# Editing a nanobody against an SCP2 domain-containing protein

The target was an SCP2 domain-containing protein from Alphaproteobacteria.

Target sequence: MTLRSLADLVNDDVALVRRGRYLSTSFIVGIGKDDWLVTVENGKIADVKTPPPLMASSAFAIRASKSVWDALWKPFPAPGYHDIFAMTKSGEMTIDGDLYPMMANLQYLKDILAAPRGNS

Starting nanobody (numbered sequentially, not by an antibody scheme): EVQLVESGGGLVQPGGSLRLSCVGSGRITERYQVGWYRQAPGQEPEFLARILRSGVILYADSVKGRFTISRDLAKSTVYLQMDYLKPEDTAVYYCNAQRKALGLNAWGQGTQVTVSS

All structures and outcomes here came from computational prediction, and none was measured in an experiment.

## Step 1: R53S + N105F

R53S + N105F was predicted to be very harmful. In the starting design, which served as the first reference, Arg53 in CDR2 lay against the target's Asp12 and hydrogen-bonded to it, while Asn105 in CDR3 had no stable contact. The variant could not be placed reliably on the target. Disturbing the Asp12 contacts was a plausible cause, but the two edits could not be separated.

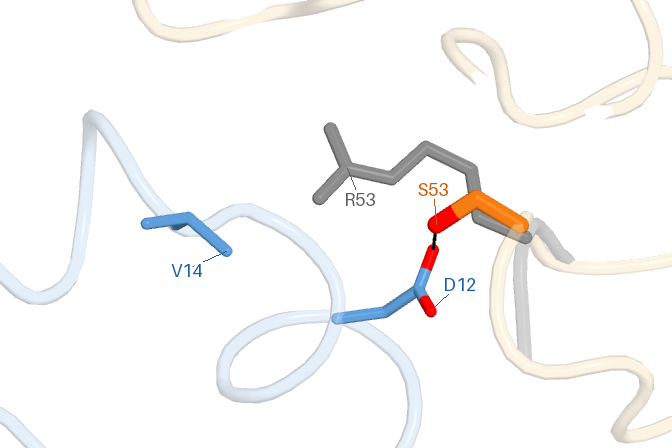
R53S beside target Asp12 and Val14, with the old side chain in gray, the new one in orange and target residues in blue. Each close-up shows one of several predicted models, with close polar atoms joined by dashes; the text counts only contacts that most of the models share.

## Step 2: R50Y + V56G

With R50Y + V56G, the modelled interaction got much weaker. Both positions sat in CDR2, where Arg50 had hydrogen-bonded to target Asn119 and Val56 had rested against target Asp8. No convincing complex emerged. A rigid tyrosine may have been a poor substitute for arginine's flexible polar reach, and glycine left no side chain for packing.

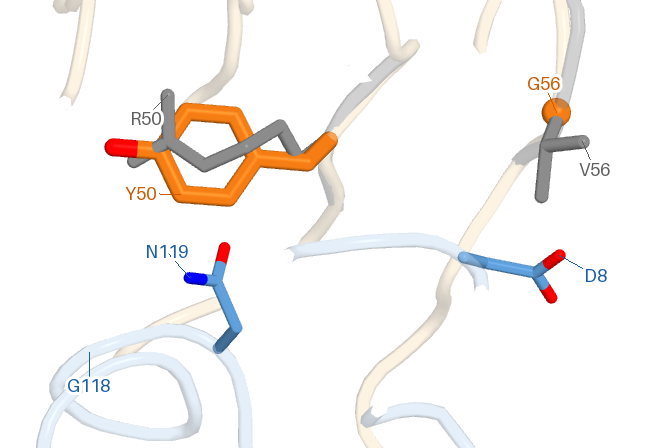
R50Y + V56G laid onto the earlier design's pose, near target Asp8, Gly118 and Asn119.

## Step 3: K100L + N105F

The CDR3 variant K100L + N105F was predicted to bind much more tightly. Lys100 had hydrogen-bonded to the backbone of target Arg117. Leu100 instead nestled against target Leu9, Leu16 and Ala115, and its backbone bonded to Asp13. Elsewhere, binder Trp107 gained contact with target Pro75, and binder Leu102 left target Ala15.

That nonpolar patch probably suited leucine better than a charged lysine. Phe105, like the asparagine before it, had no stable contact, although a contribution could not be excluded. Both edits were carried into the new reference.

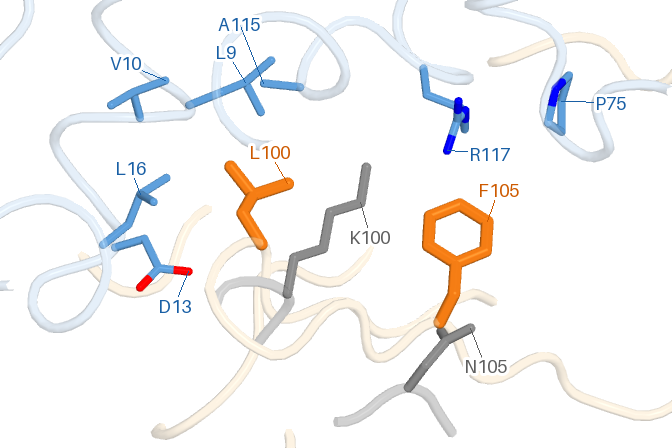
K100L + N105F with target Leu9, Asp13, Leu16, Pro75, Ala115 and Arg117.

## Step 4: Q33R + L52F

Q33R + L52F was expected to hurt badly. Gln33 in CDR1 had hydrogen-bonded to the target's Asp12 and Leu9 backbone, and Leu52 in CDR2 had fitted against Asp8, Leu9 and Asp12 on the same target helix. The variant had no dependable pose. Arginine near an aspartate might look attractive, but two larger side chains may have crowded this spot.

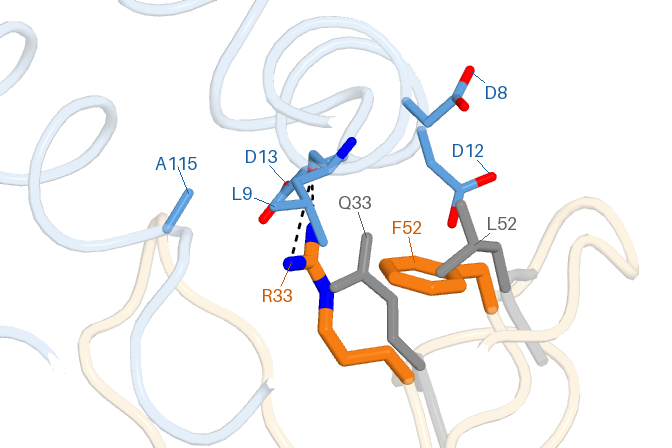
Q33R + L52F beside target Asp8, Leu9, Asp12 and Asp13.

## Step 5: L52V + L58V

The modelled interaction weakened sharply with L52V + L58V. Both CDR2 leucines had touched target Leu9, with Leu52 also covering Asp8 and Asp12, and the variant's position on the target was uncertain. Valine is hydrophobic too, but it is shorter and branches closer to the backbone, so it may have failed to reach the helix.

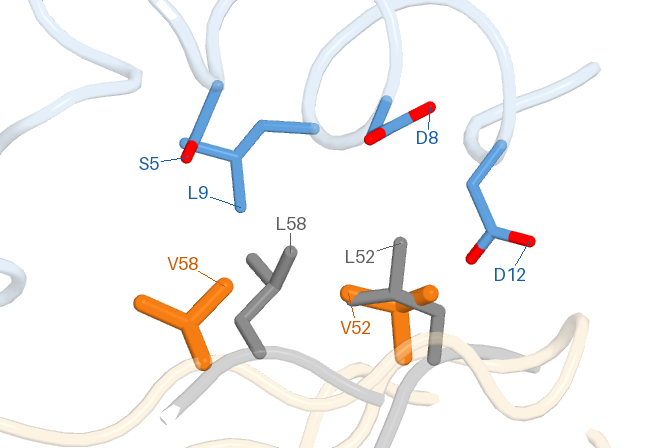
L52V + L58V with target Ser5, Asp8, Leu9 and Asp12.

## Step 6: R53S + V56S

R53S + V56S was predicted to be harmful. Ser53 kept the hydrogen bonding that arginine had with target Asp12 and added a side-chain bond to it. Ser56 lost valine's faint contact with target Asp8, and binder Leu52 slipped off target Leu9. The added polar contact apparently did not make up for the lost packing, or perhaps for removing a positive charge beside an acidic surface.

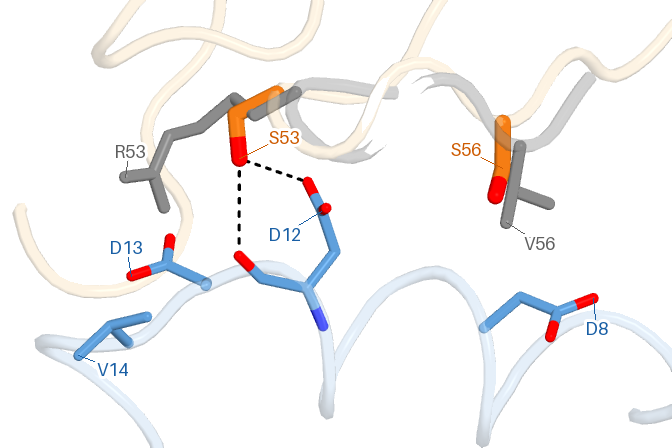
R53S + V56S near target Asp8, Asp12, Asp13 and Val14.

## Step 7: R50Q + R53V

The R50Q + R53V variant was predicted to bind far more weakly. Gln50 only grazed target Leu9 and Asn119, losing arginine's hydrogen bond to the latter, and Val53 held target Asp12 only through its own backbone. A salt bridge appeared between binder Glu44 and target Lys74, but the lost bonds and positive charges in CDR2 probably mattered more.

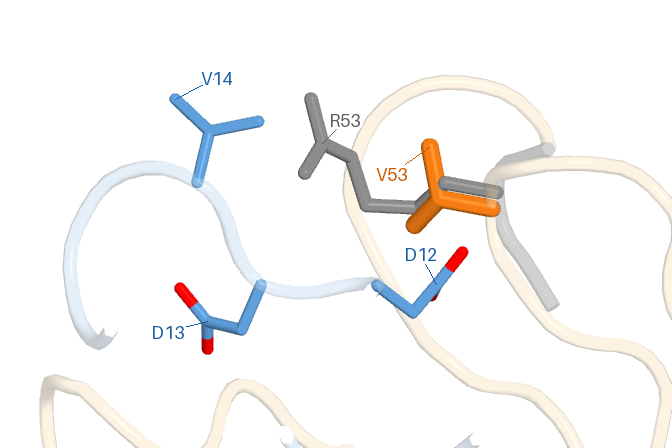
R53V beside target Asp12, Asp13 and Val14.

## Step 8: L52Y + L58D

L52Y + L58D was expected to hurt severely, and no trustworthy pose was found. The pair again removed both CDR2 leucines from target Leu9. Tyrosine may have been too bulky at 52, while aspartate at 58 would have brought a negative charge close to that nonpolar residue and its neighbour Asp8.

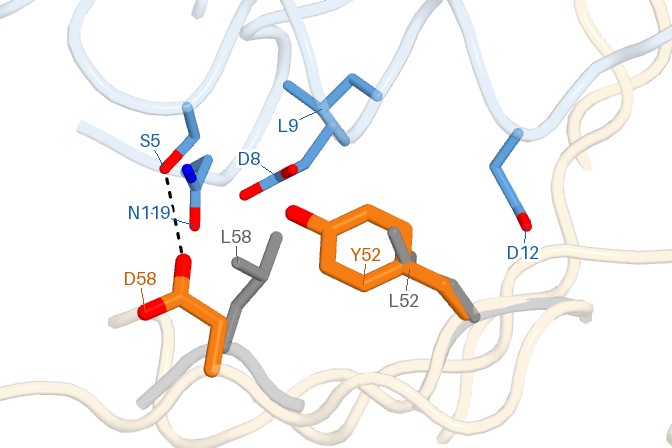
L52Y + L58D with target Ser5, Asp8, Leu9, Asp12 and Asn119.

## Step 9: R50L + L52F

R50L + L52F made the modelled interaction much weaker and left the binder's placement unresolved. A leucine side chain at 50 could not reproduce arginine's hydrogen bond to target Asn119. Phenylalanine at 52 may also have fitted poorly against target Asp8, Leu9 and Asp12, though here, as in step 4, another edit accompanied it.

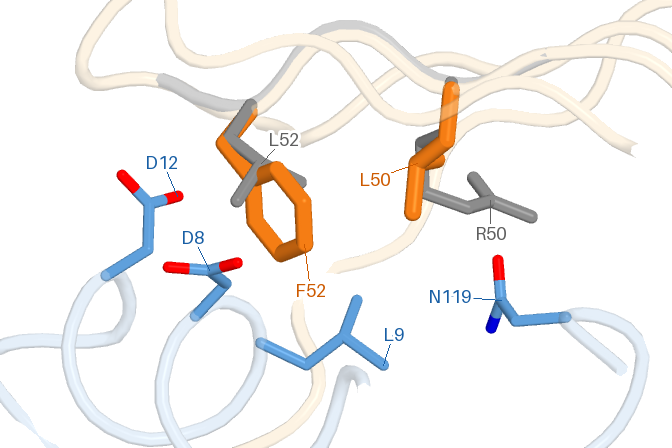
R50L + L52F laid onto the earlier design's pose, beside target Asp8, Leu9, Asp12 and Asn119.

## Step 10: L100K + A101L

L100K + A101L was predicted to be strongly harmful. It took binder Leu100 away from the nonpolar patch and enlarged Ala101, which had sat against target Ala15 and Leu16 with its backbone bonded to Asp13 and Arg19. No reliable complex resulted. Since the starting design had docked with Lys100, crowding at 101 may have added to the cost of restoring the lysine.

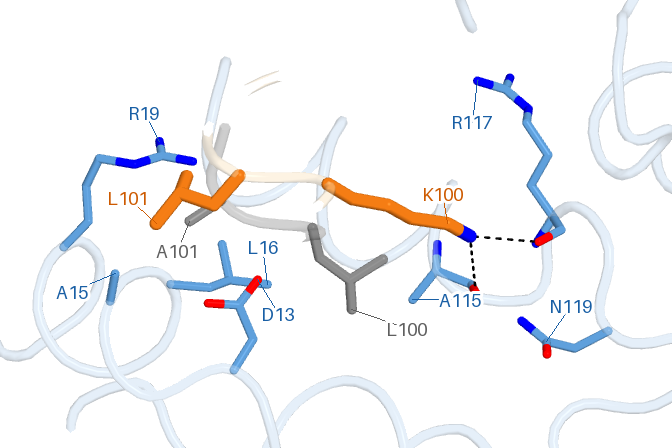
L100K + A101L among target Asp13, Ala15, Leu16, Arg19 and Ala115.

## Step 11: R50H + V56I

With R50H + V56I, the nanobody was predicted to bind much more weakly. Ile56 made fuller contact with target Asp8 than valine had, but His50 merely brushed target Leu9 and Asn119. The missing hydrogen bond to Asn119 suggested that histidine, shorter and usually uncharged, could not stand in for arginine.

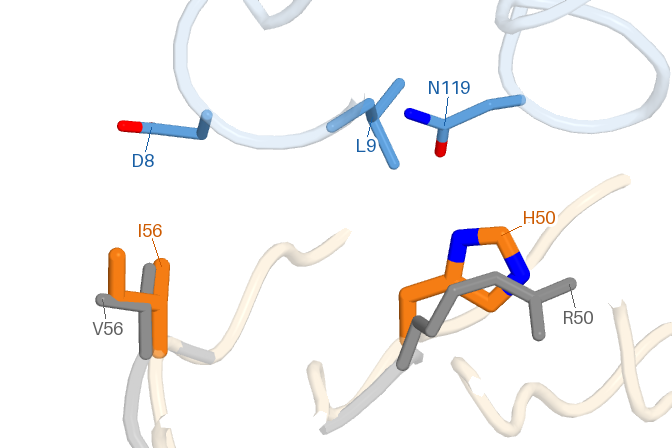
R50H + V56I near target Asp8, Leu9 and Asn119.

## Step 12: R53K + V56I

R53K + V56I was predicted to be harmless but offered no clear gain, so the reference stayed. Lys53 lay against target Asp12 and kept its own backbone bond to it, although arginine's bond to the Asp12 backbone disappeared. Ile56 again met target Asp8, and binder Glu44 paired with target Lys74. Keeping a long, positive side chain at 53 may have been enough. The tolerance of V56I here also pointed to R50H as the likelier problem in step 11.

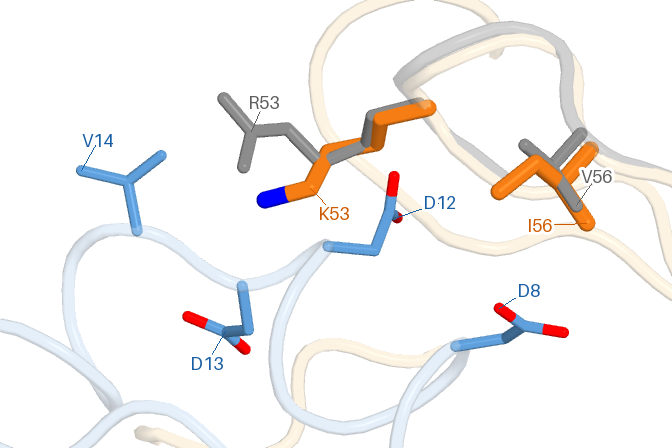
R53K + V56I with target Asp8, Asp12, Asp13 and Val14.

## Step 13: S54F + Q98S

S54F + Q98S was expected to hurt a great deal. Ser54 in CDR2 had bonded to target Asp12 through both backbone and side chain. Phe54 kept the backbone bond and leaned on target Asp12 and Val14, while Ser98 in CDR3 lost glutamine's light touch on target Leu9 and Asn119. Trading a hydroxyl for a nonpolar ring beside a carboxylate was probably costly, and a salt bridge from binder Glu44 to target Lys74 did not rescue the pair.

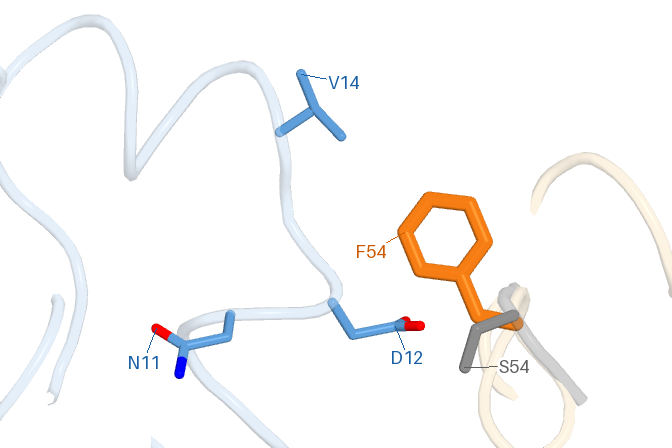
S54F beside target Asn11, Asp12 and Val14.

## Step 14: L58Q + L100D

The modelled interaction became far weaker with L58Q + L100D, and no pose could be trusted. Both leucines had touched target Leu9, and Leu100 had also reached Leu16 and Ala115. Aspartate at 100 looked especially unsuitable, since it would have buried a charge on that nonpolar patch next to the target's own Asp13.

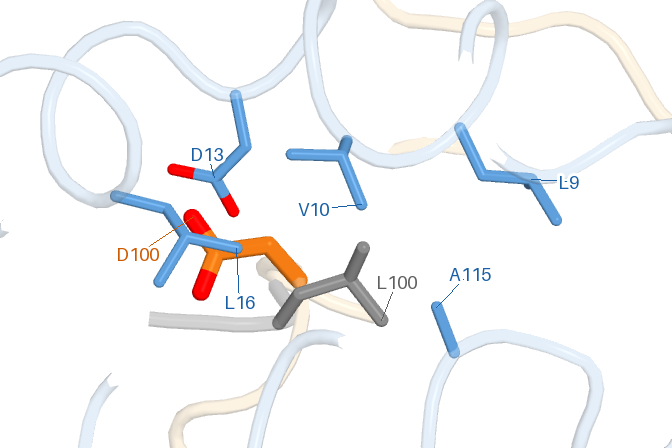
L100D laid onto the earlier design's pose, with target Leu9, Val10, Asp13, Leu16 and Ala115.

## Step 15: R53S + L100F

R53S + L100F was predicted to be very harmful, with no well-defined complex. The edits replaced the arginine at target Asp12 and the leucine among target Leu9, Leu16 and Ala115. Phenylalanine preserved hydrophobicity, but its ring may have had an unsuitable shape. R53S had also appeared in the losing pairs of steps 1 and 6, so the blame could not be assigned.

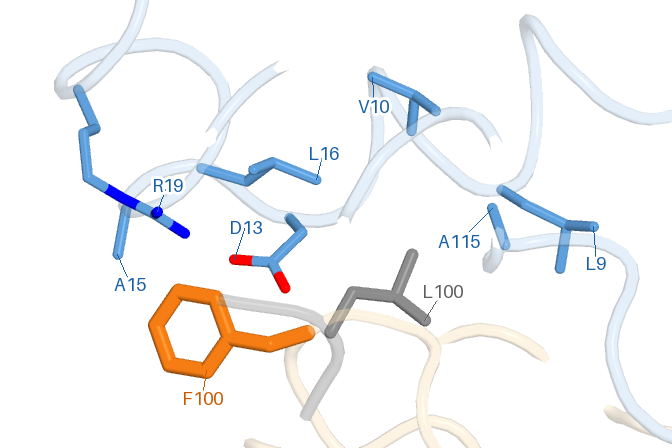
L100F among target Leu9, Val10, Asp13, Leu16 and Ala115.

## Step 16: R50N + L58Y

The R50N + L58Y variant was predicted to bind more weakly. Asn50 bonded to the target's Gly118 backbone in place of Asn119. Tyr58 gave up leucine's contact with target Leu9, lying against Ser5 and Asp8 and hydrogen-bonding to the latter.

Binder Glu44, Phe47 and Phe105 gained contacts with target Lys74, Ser120 and Pro75, respectively. However, binder Tyr37 and Phe47 lost their packing against target Gly118, and binder Leu100 left target Leu9. Those losses seemed to outweigh the gains.

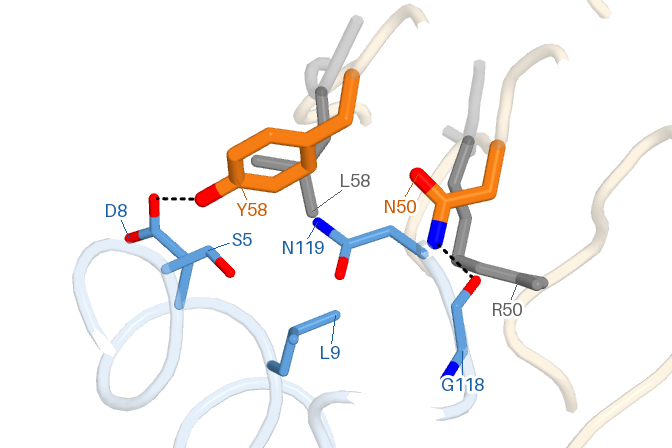
R50N + L58Y near target Ser5, Asp8, Leu9, Gly118 and Asn119.

## Step 17: L52Y + S54N

L52Y + S54N was expected to hurt greatly, and the variant could not be docked with confidence. Binder Leu52 and Ser54 had converged on target Asp12, one by packing and the other by hydrogen bonding. Both replacements could form hydrogen bonds, but their extra size may have kept CDR2 from approaching the helix.

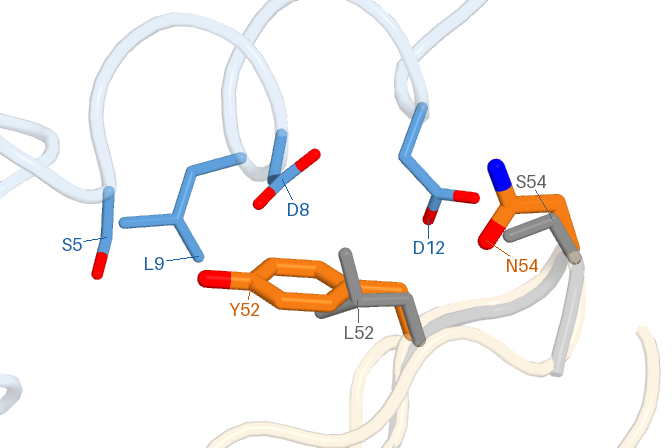
L52Y + S54N laid onto the earlier design's pose, beside target Ser5, Asp8, Leu9 and Asp12.

## Step 18: Q98M + A101S

With Q98M + A101S, the modelled interaction got much stronger. Gln98 had only skimmed target Leu9 and Asn119, whereas Met98 settled against Gly118. Ser101 retained alanine's backbone bonds to target Asp13 and Arg19 and its contact with Ala15 and Leu16, and added a side-chain hydrogen bond to Asp13.

Nearby, binder Tyr37 left target Gly118 and bonded to the Arg117 backbone. Binder Arg50 moved its hydrogen bond from target Asn119 to the Gly118 backbone, and binder Phe47 reached target Ser120. The compact hydroxyl, the methionine packing and this rearrangement could each have contributed. Both edits joined the reference.

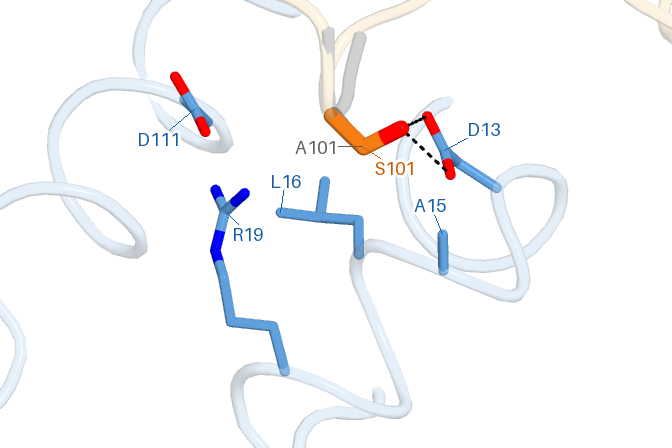
A101S with target Asp13, Ala15, Leu16, Arg19 and Asp111.

## Step 19: Q33N + F105D

Q33N + F105D was predicted to be harmful. The shorter Asn33 scarcely reached target Asp12, losing glutamine's hydrogen bonds to it and to the Leu9 backbone. In this reference Phe105 rested on target Pro75 and Arg117, but Asp105 only brushed Pro75.

Binder Val56 and Leu58 gained contacts with target Asp8 and Asn119, respectively, and binder Arg99 formed a salt bridge with target Asp13. Meanwhile binder Phe47 left target Gly118, and binder Leu100 left target Val10. The new contacts apparently could not replace the lost bonds and packing.

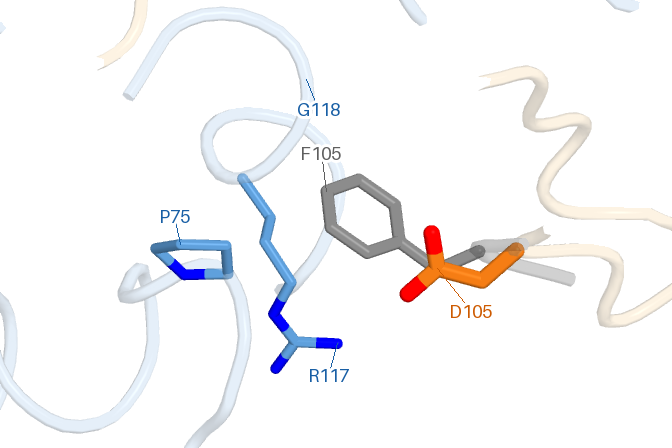
F105D beside target Pro75, Arg117 and Gly118.

## The resulting design

The best design was the reference from step 18, carrying Q98M + K100L + A101S + N105F. It was predicted to bind much more tightly than the starting nanobody, with a confidently modelled interface.

Final sequence: EVQLVESGGGLVQPGGSLRLSCVGSGRITERYQVGWYRQAPGQEPEFLARILRSGVILYADSVKGRFTISRDLAKSTVYLQMDYLKPEDTAVYYCNAMRLSLGLFAWGQGTQVTVSS

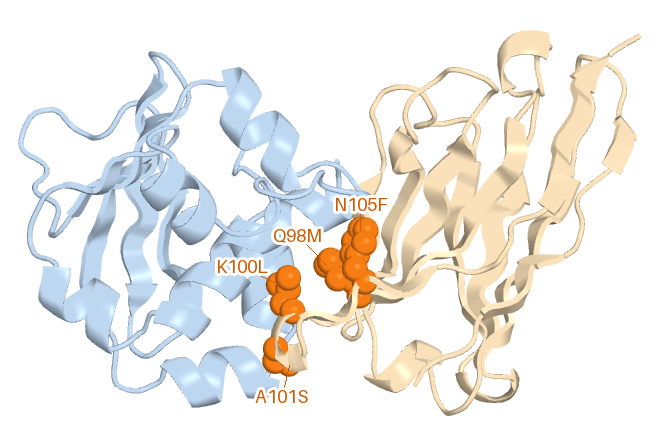
The whole final complex, with the target in pale blue, the binder in pale orange and side chains that differ from the start as orange spheres.

## What this target wants from a binder

The predictions favored leucines around target Leu9. Binder Leu100 covered the patch of target Leu9, Val10, Leu16 and Ala115, while binder Leu52 and Leu58 also met Leu9. For the neighbouring acids, they favored well-placed hydrogen-bond donors: binder Gln33, Ser54 and the backbone of residue 53 at target Asp12, and the small Ser101 at target Asp13. Position 53 did best with arginine or lysine, and 56 accepted valine or isoleucine.

Along the target's C-terminal residues, Arg117 to Ser120, the favored design used Tyr37, Phe47, Arg50 and Met98 for packing and for bonds to the target backbone. Binder Tyr37, Pro45, Phe105 and Trp107 supplied rings against the target loop containing Pro75 and Phe76.

Because the edits came in pairs, preferences at single positions remained inferences. With that caveat, the predictions argued against replacing Arg50, Leu52 or Leu58, changing the reach of Gln33, adding bulk at 54 or a leucine at 101, and putting a charged or aromatic residue at 100. They favored preserving the packing around target Leu9 and the hydrogen bonds to Asp12, even over gaining a salt bridge elsewhere.